Fitting a helical minibinder to the interaptin CH domain

The chemical problem at this site is how to cover aromatic and aliphatic side chains while accommodating the lysines, arginines and glutamines beside them. Nonpolar groups benefit from burial, whereas polar ones need a partner or access to water. The target was the calponin-homology (CH) domain of interaptin from Dictyostelium discoideum, and the binder was a three-helix design of 64 residues.

Target sequence: IAQKKVFTNWCNIFLNQRSQKIEDLETDLYDGILLGSLLEILSGKNVILSKCKQLKTRLHYINNLNFSLKFIGDEGLRLVGVASEDITDGNLKLILGLVWTLILRYQ

Starting binder: MSMKEKLEKLREAFKAALKSGDEKEALKALKELSRALRSYMRSKDPEIAEEARKMFFEFIDELV

All structures were modelled and all binding effects predicted from those models, so nothing here was measured. Each trial mutated the current lead, meaning the best design up to that point. Residues belong to the binder unless marked as the target's.

1. For the A26I/L30K variant, predicted affinity declined sharply. In helix 2, L30 had rested against target F7, W100 and I103, while A26 only grazed target V6. The mutant could not be placed reliably on the target. Putting a charge into that nonpolar patch was a plausible cause, although the bulkier residue at 26 may have contributed.

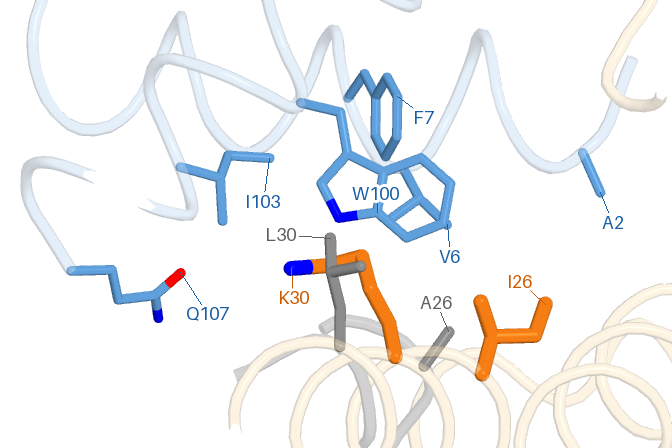
L30K and A26I are shown near target A2, V6, F7, W100, I103 and Q107, with old side chains gray, new ones orange and target residues blue. Here and below, any dashes link polar atoms that lie close in one sampled model; a bond that most other predictions lack is treated as absent in the text.

2. The takeaway for E23W/V64L was that modelled binding deteriorated. E23 in helix 2 had formed a salt bridge with target K5, and the terminal V64 had touched target K93. Tryptophan cannot supply that charge pairing, but with two mutations and no dependable bound structure, the cause stayed uncertain.

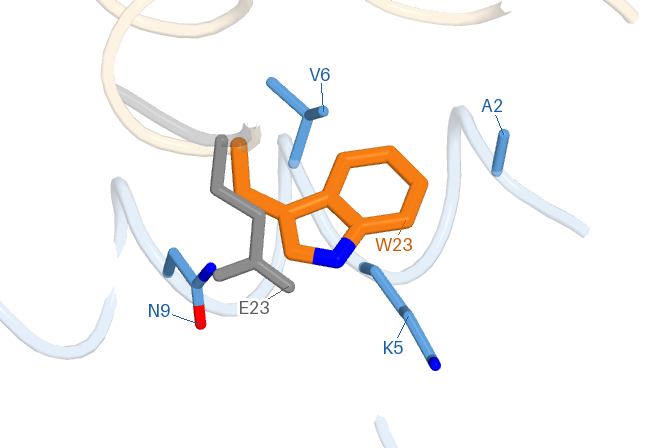
E23W is shown with target A2, K5, V6 and N9.

3. Carrying A26L, the design was predicted to be a weaker binder than the current lead. Alanine had just reached target V6, and the leucine version gave no convincing binding arrangement. Because this mutation came alone, it suggested that position 26 had little tolerance for bulk.

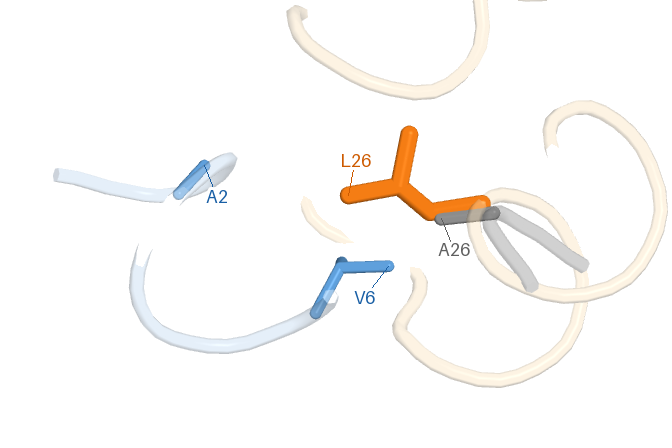
A26L is shown beside target A2 and V6.

4. R35H came out as affinity-neutral in the prediction. Neither arginine nor histidine at this helix 2 position held a consistent contact with the target, which fitted the result. Elsewhere, L18 in helix 1 lost touch with target V6 at no evident cost.

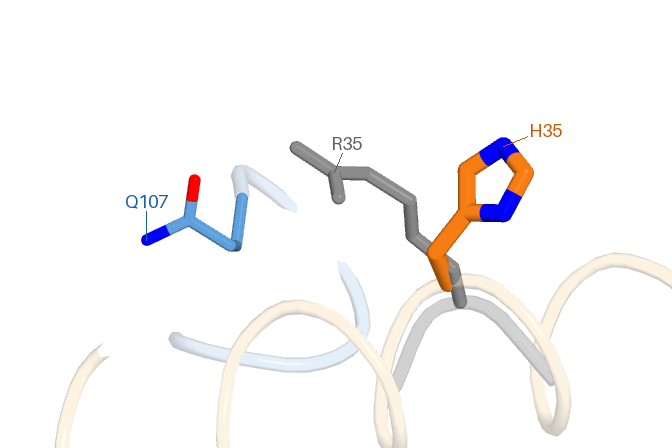
R35H is shown with target Q107.

5. The binder bearing K31I was predicted to outperform the current lead by a wide margin. Both side chains lay against target Q107 from helix 2. With isoleucine, L27 gained contact with target V6 as L18 lost it, and F56 gained a backbone hydrogen bond to target W100. A compact, uncharged side chain may have let the helix seat better. K31I was carried forward.

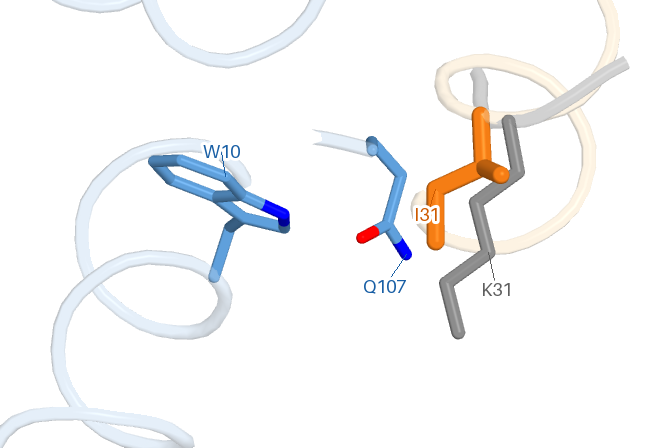
K31I is shown with target W10 and Q107.

6. For the A26M variant, computed affinity declined. Alanine now sat against target V6, and methionine kept that contact while reaching target A2. F14 and L30 also met target V6, but the F56 backbone hydrogen bond disappeared. Together with the earlier substitutions here, this pointed to a position where a small residue mattered more than added contact.

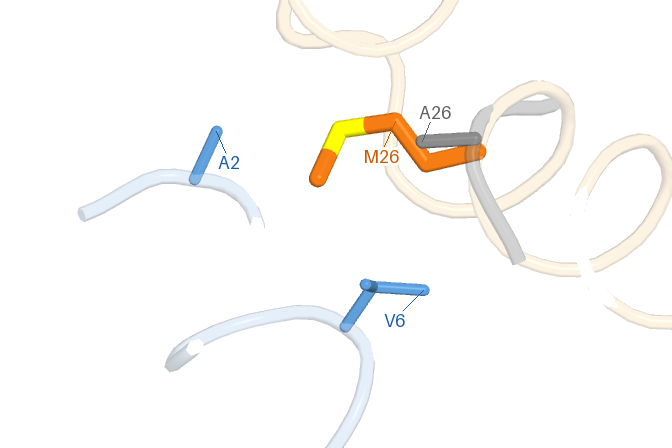
A26M is shown beside target A2 and V6.

7. The takeaway for F59M/V64E was that predicted binding held steady. Methionine preserved the helix 3 contact that F59 had made with target W100. Residue 64 left target K93 and made a backbone hydrogen bond to target Q3, while D61 exchanged its salt bridge with target K93 for a backbone hydrogen bond. Gains and losses may have cancelled, and neither mutation was kept.

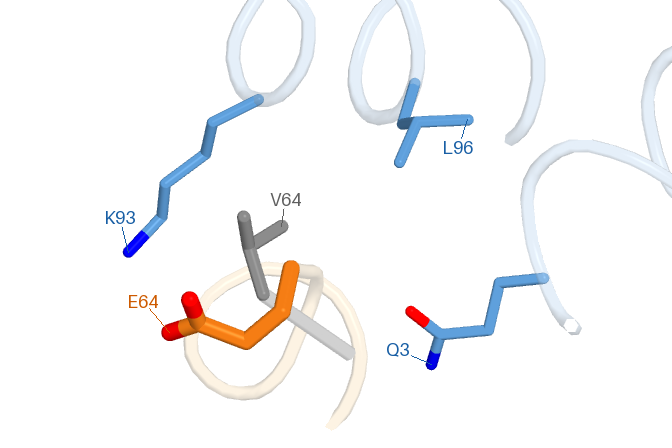
V64E is shown with target Q3, K93 and L96.

8. Carrying R53W/V64N, the design was expected to bind more strongly than the current lead. R53 in helix 3 had lacked a stable partner, whereas tryptophan lay against target R78. N64 traded valine's contact with target K93 for a backbone hydrogen bond to target Q3, and D61 again lost its salt bridge. An aromatic face plausibly suited the target arginine better than another positive charge, but neither mutation was tested alone. Both were carried forward.

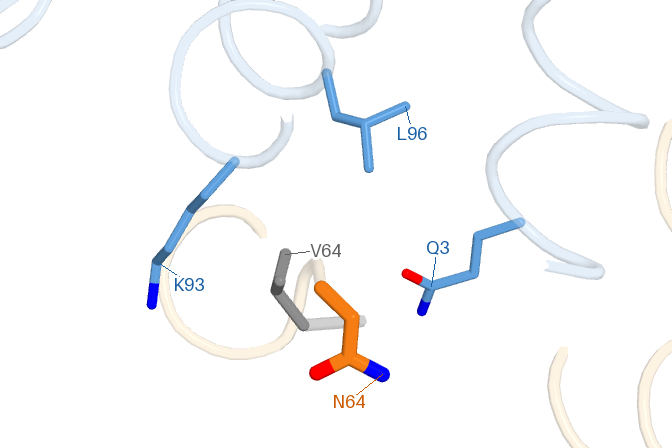
V64N is shown with target Q3, K93 and L96.

9. D61A was predicted to be affinity-enhancing. This helix 3 residue bonded to target K93 through its backbone both before and after, so alanine may have removed a carboxylate that no longer paid for its place. Elsewhere, E50 gained a salt bridge with target R78, S34 switched from leaning on target W100 to hydrogen bonding with it, and L37 shifted from target W100 to target L104. D61A was kept.

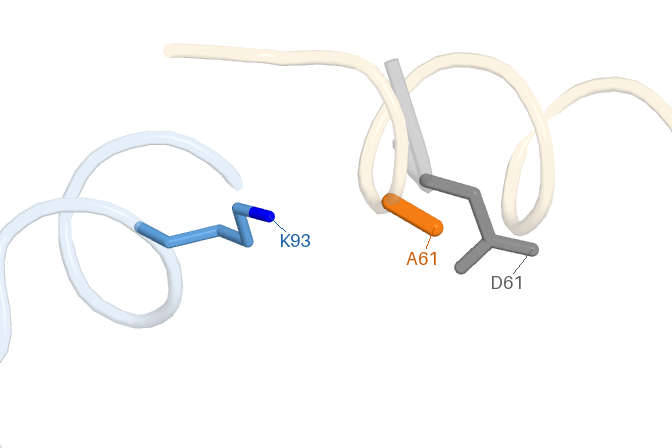
D61A is shown beside target K93.

10. The binder bearing F59A/N64F underperformed the current lead in the prediction. A59 still touched target W100. F64 gave up asparagine's backbone hydrogen bond and spread across target Q3, F7, K93, L96 and W100, while L63 lost target L96 and A61 lost its bond to target K93. The new ring may have displaced useful neighbours, or the ring at 59 may have been missed.

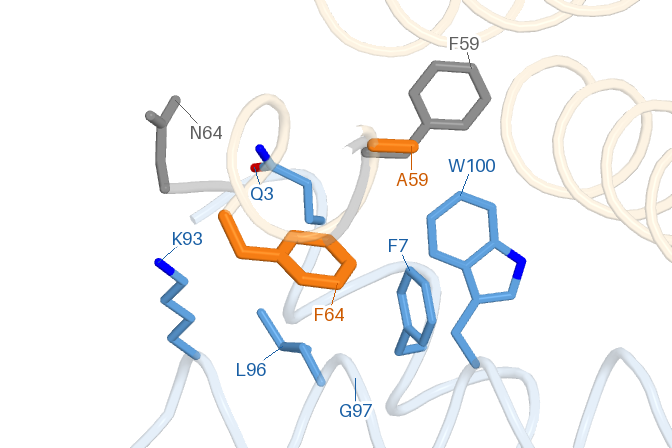
N64F and F59A are shown with target Q3, F7, K93, L96, G97 and W100.

11. For the E23Q/L63K variant, modelled affinity fell. Q23 kept a hydrogen bond to target N9 and added one to the backbone of target V6, but forfeited the salt bridge with target K5. In the tail, L63 had covered target L96 and W100, whereas lysine found no lasting partner. Either loss could have accounted for the decline.

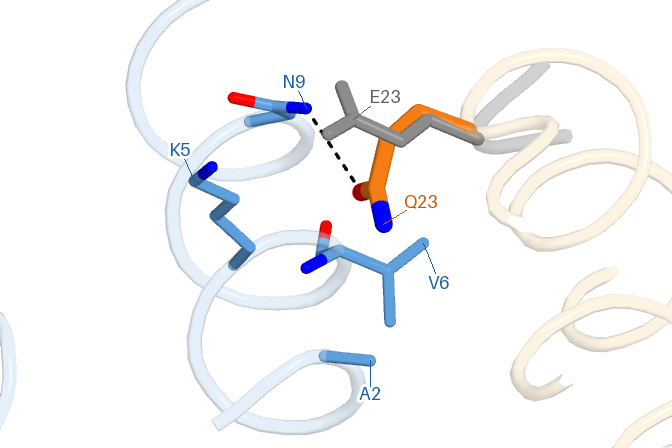
E23Q is shown with target A2, K5, V6 and N9.

12. The takeaway for L63E was that predicted binding deteriorated badly. Glutamate formed a salt bridge with target K93 but abandoned target L96 and W100, and N64 lost its backbone bond to target Q3. The ion pair was apparently a poor exchange for nonpolar burial, consistent with the lysine variant at this position.

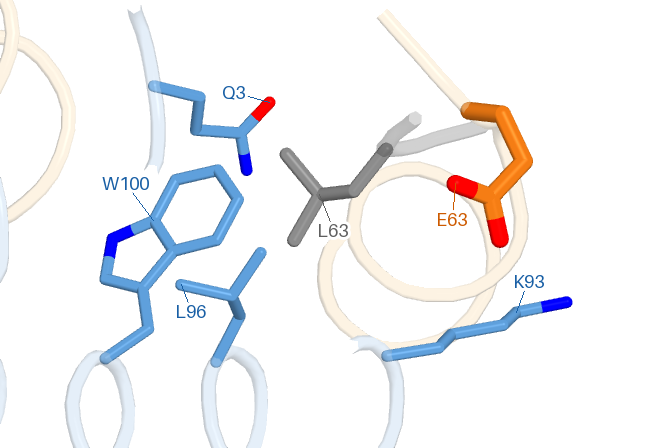
L63E is shown with target Q3, K93, L96 and W100.

13. Carrying L37I/F57W, the design was predicted to be a much weaker binder than the current lead. I37 in helix 2 kept target L104 and added target W100, while W57 in helix 3 kept target V80 but lost target R78. The E50 salt bridge and S34 hydrogen bond also vanished. Either change of shape could have disturbed the fit, even though both positions stayed hydrophobic.

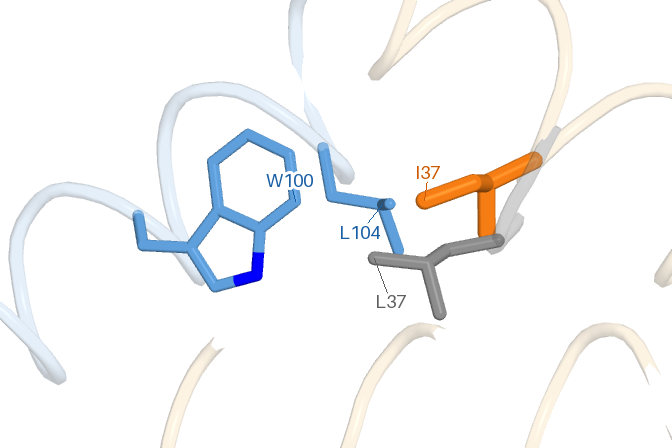
L37I is shown beside target W100 and L104.

14. A61I was computed to be strongly affinity-reducing. Isoleucine lost alanine's backbone bond to target K93 and made no persistent contact of its own. I60 came away from target G97, and the S34 hydrogen bond and E50 salt bridge were lost. This suggested that alanine's advantage involved its small size or helix preference, beyond simply being uncharged.

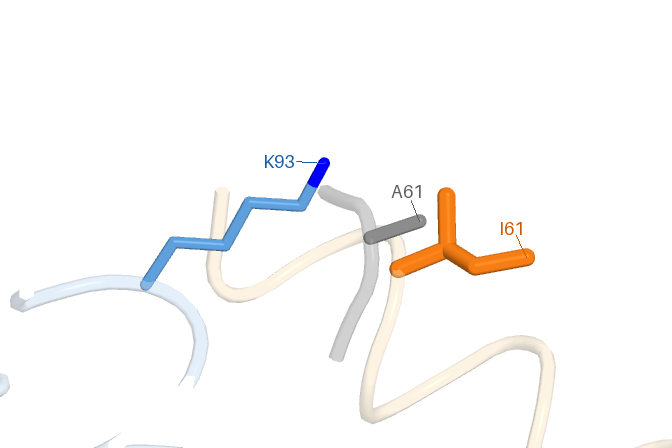
A61I is shown beside target K93.

15. The binder bearing R35Y fell far short of the current lead in predicted binding. Arginine had only brushed target Q107, and tyrosine settled against it. However, L30 lost target I103, and the S34 hydrogen bond and E50 salt bridge again disappeared. Since histidine had been tolerated in an earlier background, the larger ring may have nudged the binder out of position.

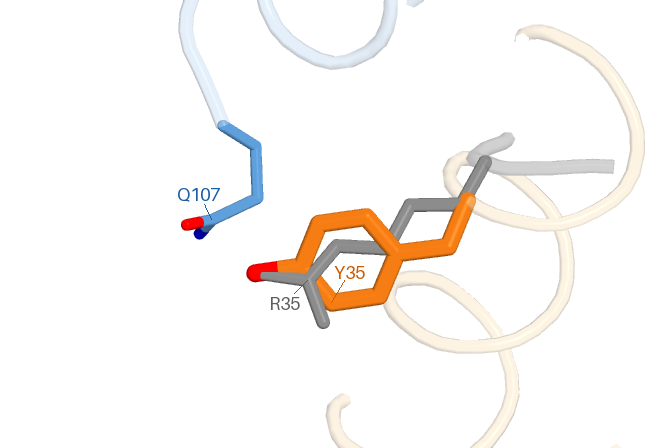
R35Y is shown with target Q107.

16. For the I31V variant, predicted affinity held steady. Valine maintained isoleucine's contact with target Q107, while R38 gained a hydrogen bond to that residue's backbone and I60 lost target W100. Either branched nonpolar side chain seemed adequate here, and the current lead retained isoleucine.

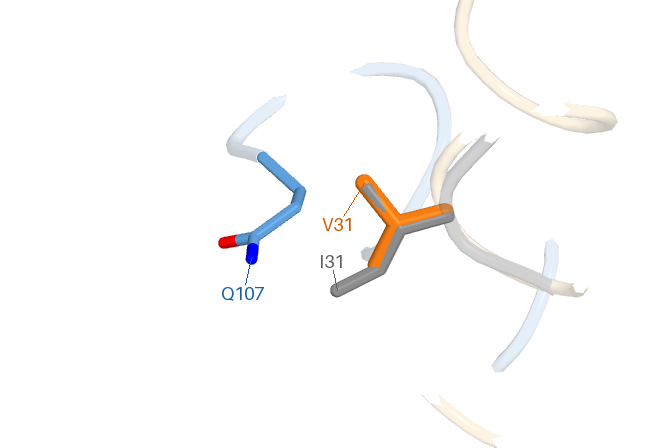
I31V is shown with target Q107.

17. The takeaway for R38K was that computed binding deteriorated steeply. From helix 2, arginine had hydrogen bonded to the backbone of target L104. Lysine bonded to the backbones of target L104, R105 and Q107, so the local contacts did not explain the result. The cost may have lain elsewhere, as the S34 hydrogen bond and E50 salt bridge were lost here too.

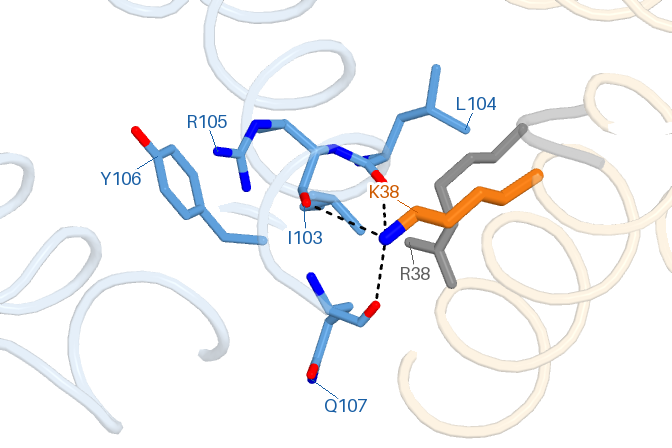
R38K is shown with target I103, L104, R105, Y106 and Q107.

18. Carrying F57E/F59Y, the design was predicted to be a stronger binder than the current lead. F57 had rested on target R78 and V80, and glutamate paired with that arginine's charge while still touching the valine. Y59 stayed against target W100, as phenylalanine had. Farther off, L18 and E23 picked up target I1. Charge complementarity was a plausible explanation, although the tyrosine's share could not be separated. Both mutations were kept.

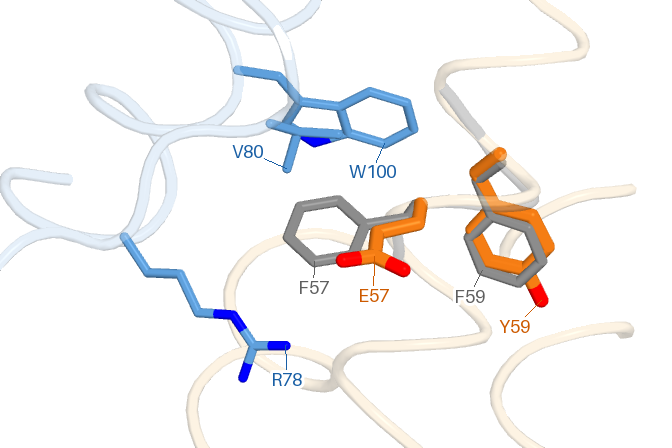
F57E and F59Y are shown with target R78, V80 and W100.

The best design overall carried K31I/R53W/F57E/F59Y/D61A/V64N. It was predicted to bind far better than the starting design, and its interface was modelled with confidence.

Final binder: MSMKEKLEKLREAFKAALKSGDEKEALKALIELSRALRSYMRSKDPEIAEEAWKMFEEYIAELN

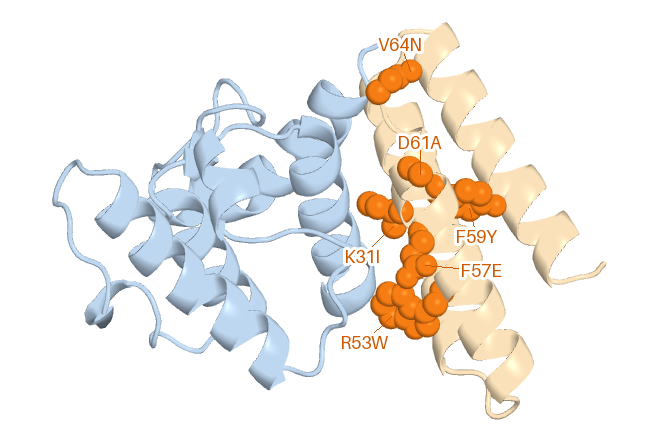
The whole final complex is shown with the target pale blue, the binder pale orange and the side chains that differ from the start as orange spheres.

For this target, the predictions favored a nonpolar core built around target W100. L30, L33, L37, F56, Y59 and L63 surrounded that ring, and S34 supplied a hydrogen bond. They also favored alanine at 26 and 61, and isoleucine or valine at 31 against target Q107.

Around the core, the favored design matched the target's positive charges, with E23 facing target K5 and with E50, W53 and E57 gathered at target R78. Arginine was preferred to lysine at 38, beside the target's backbone, and N64 reached target Q3 through its own backbone. The choices at 23, 53, 57, 59 and 64 rested only on paired mutations, so they were less certain.

The predictions disfavored charge at 63 and probably at 30, larger side chains at 26 and 61, and tyrosine at 35. Several of the largest predicted losses coincided with losing the S34 hydrogen bond and E50 salt bridge, so a new local contact was best judged alongside what the rest of the interface gave up.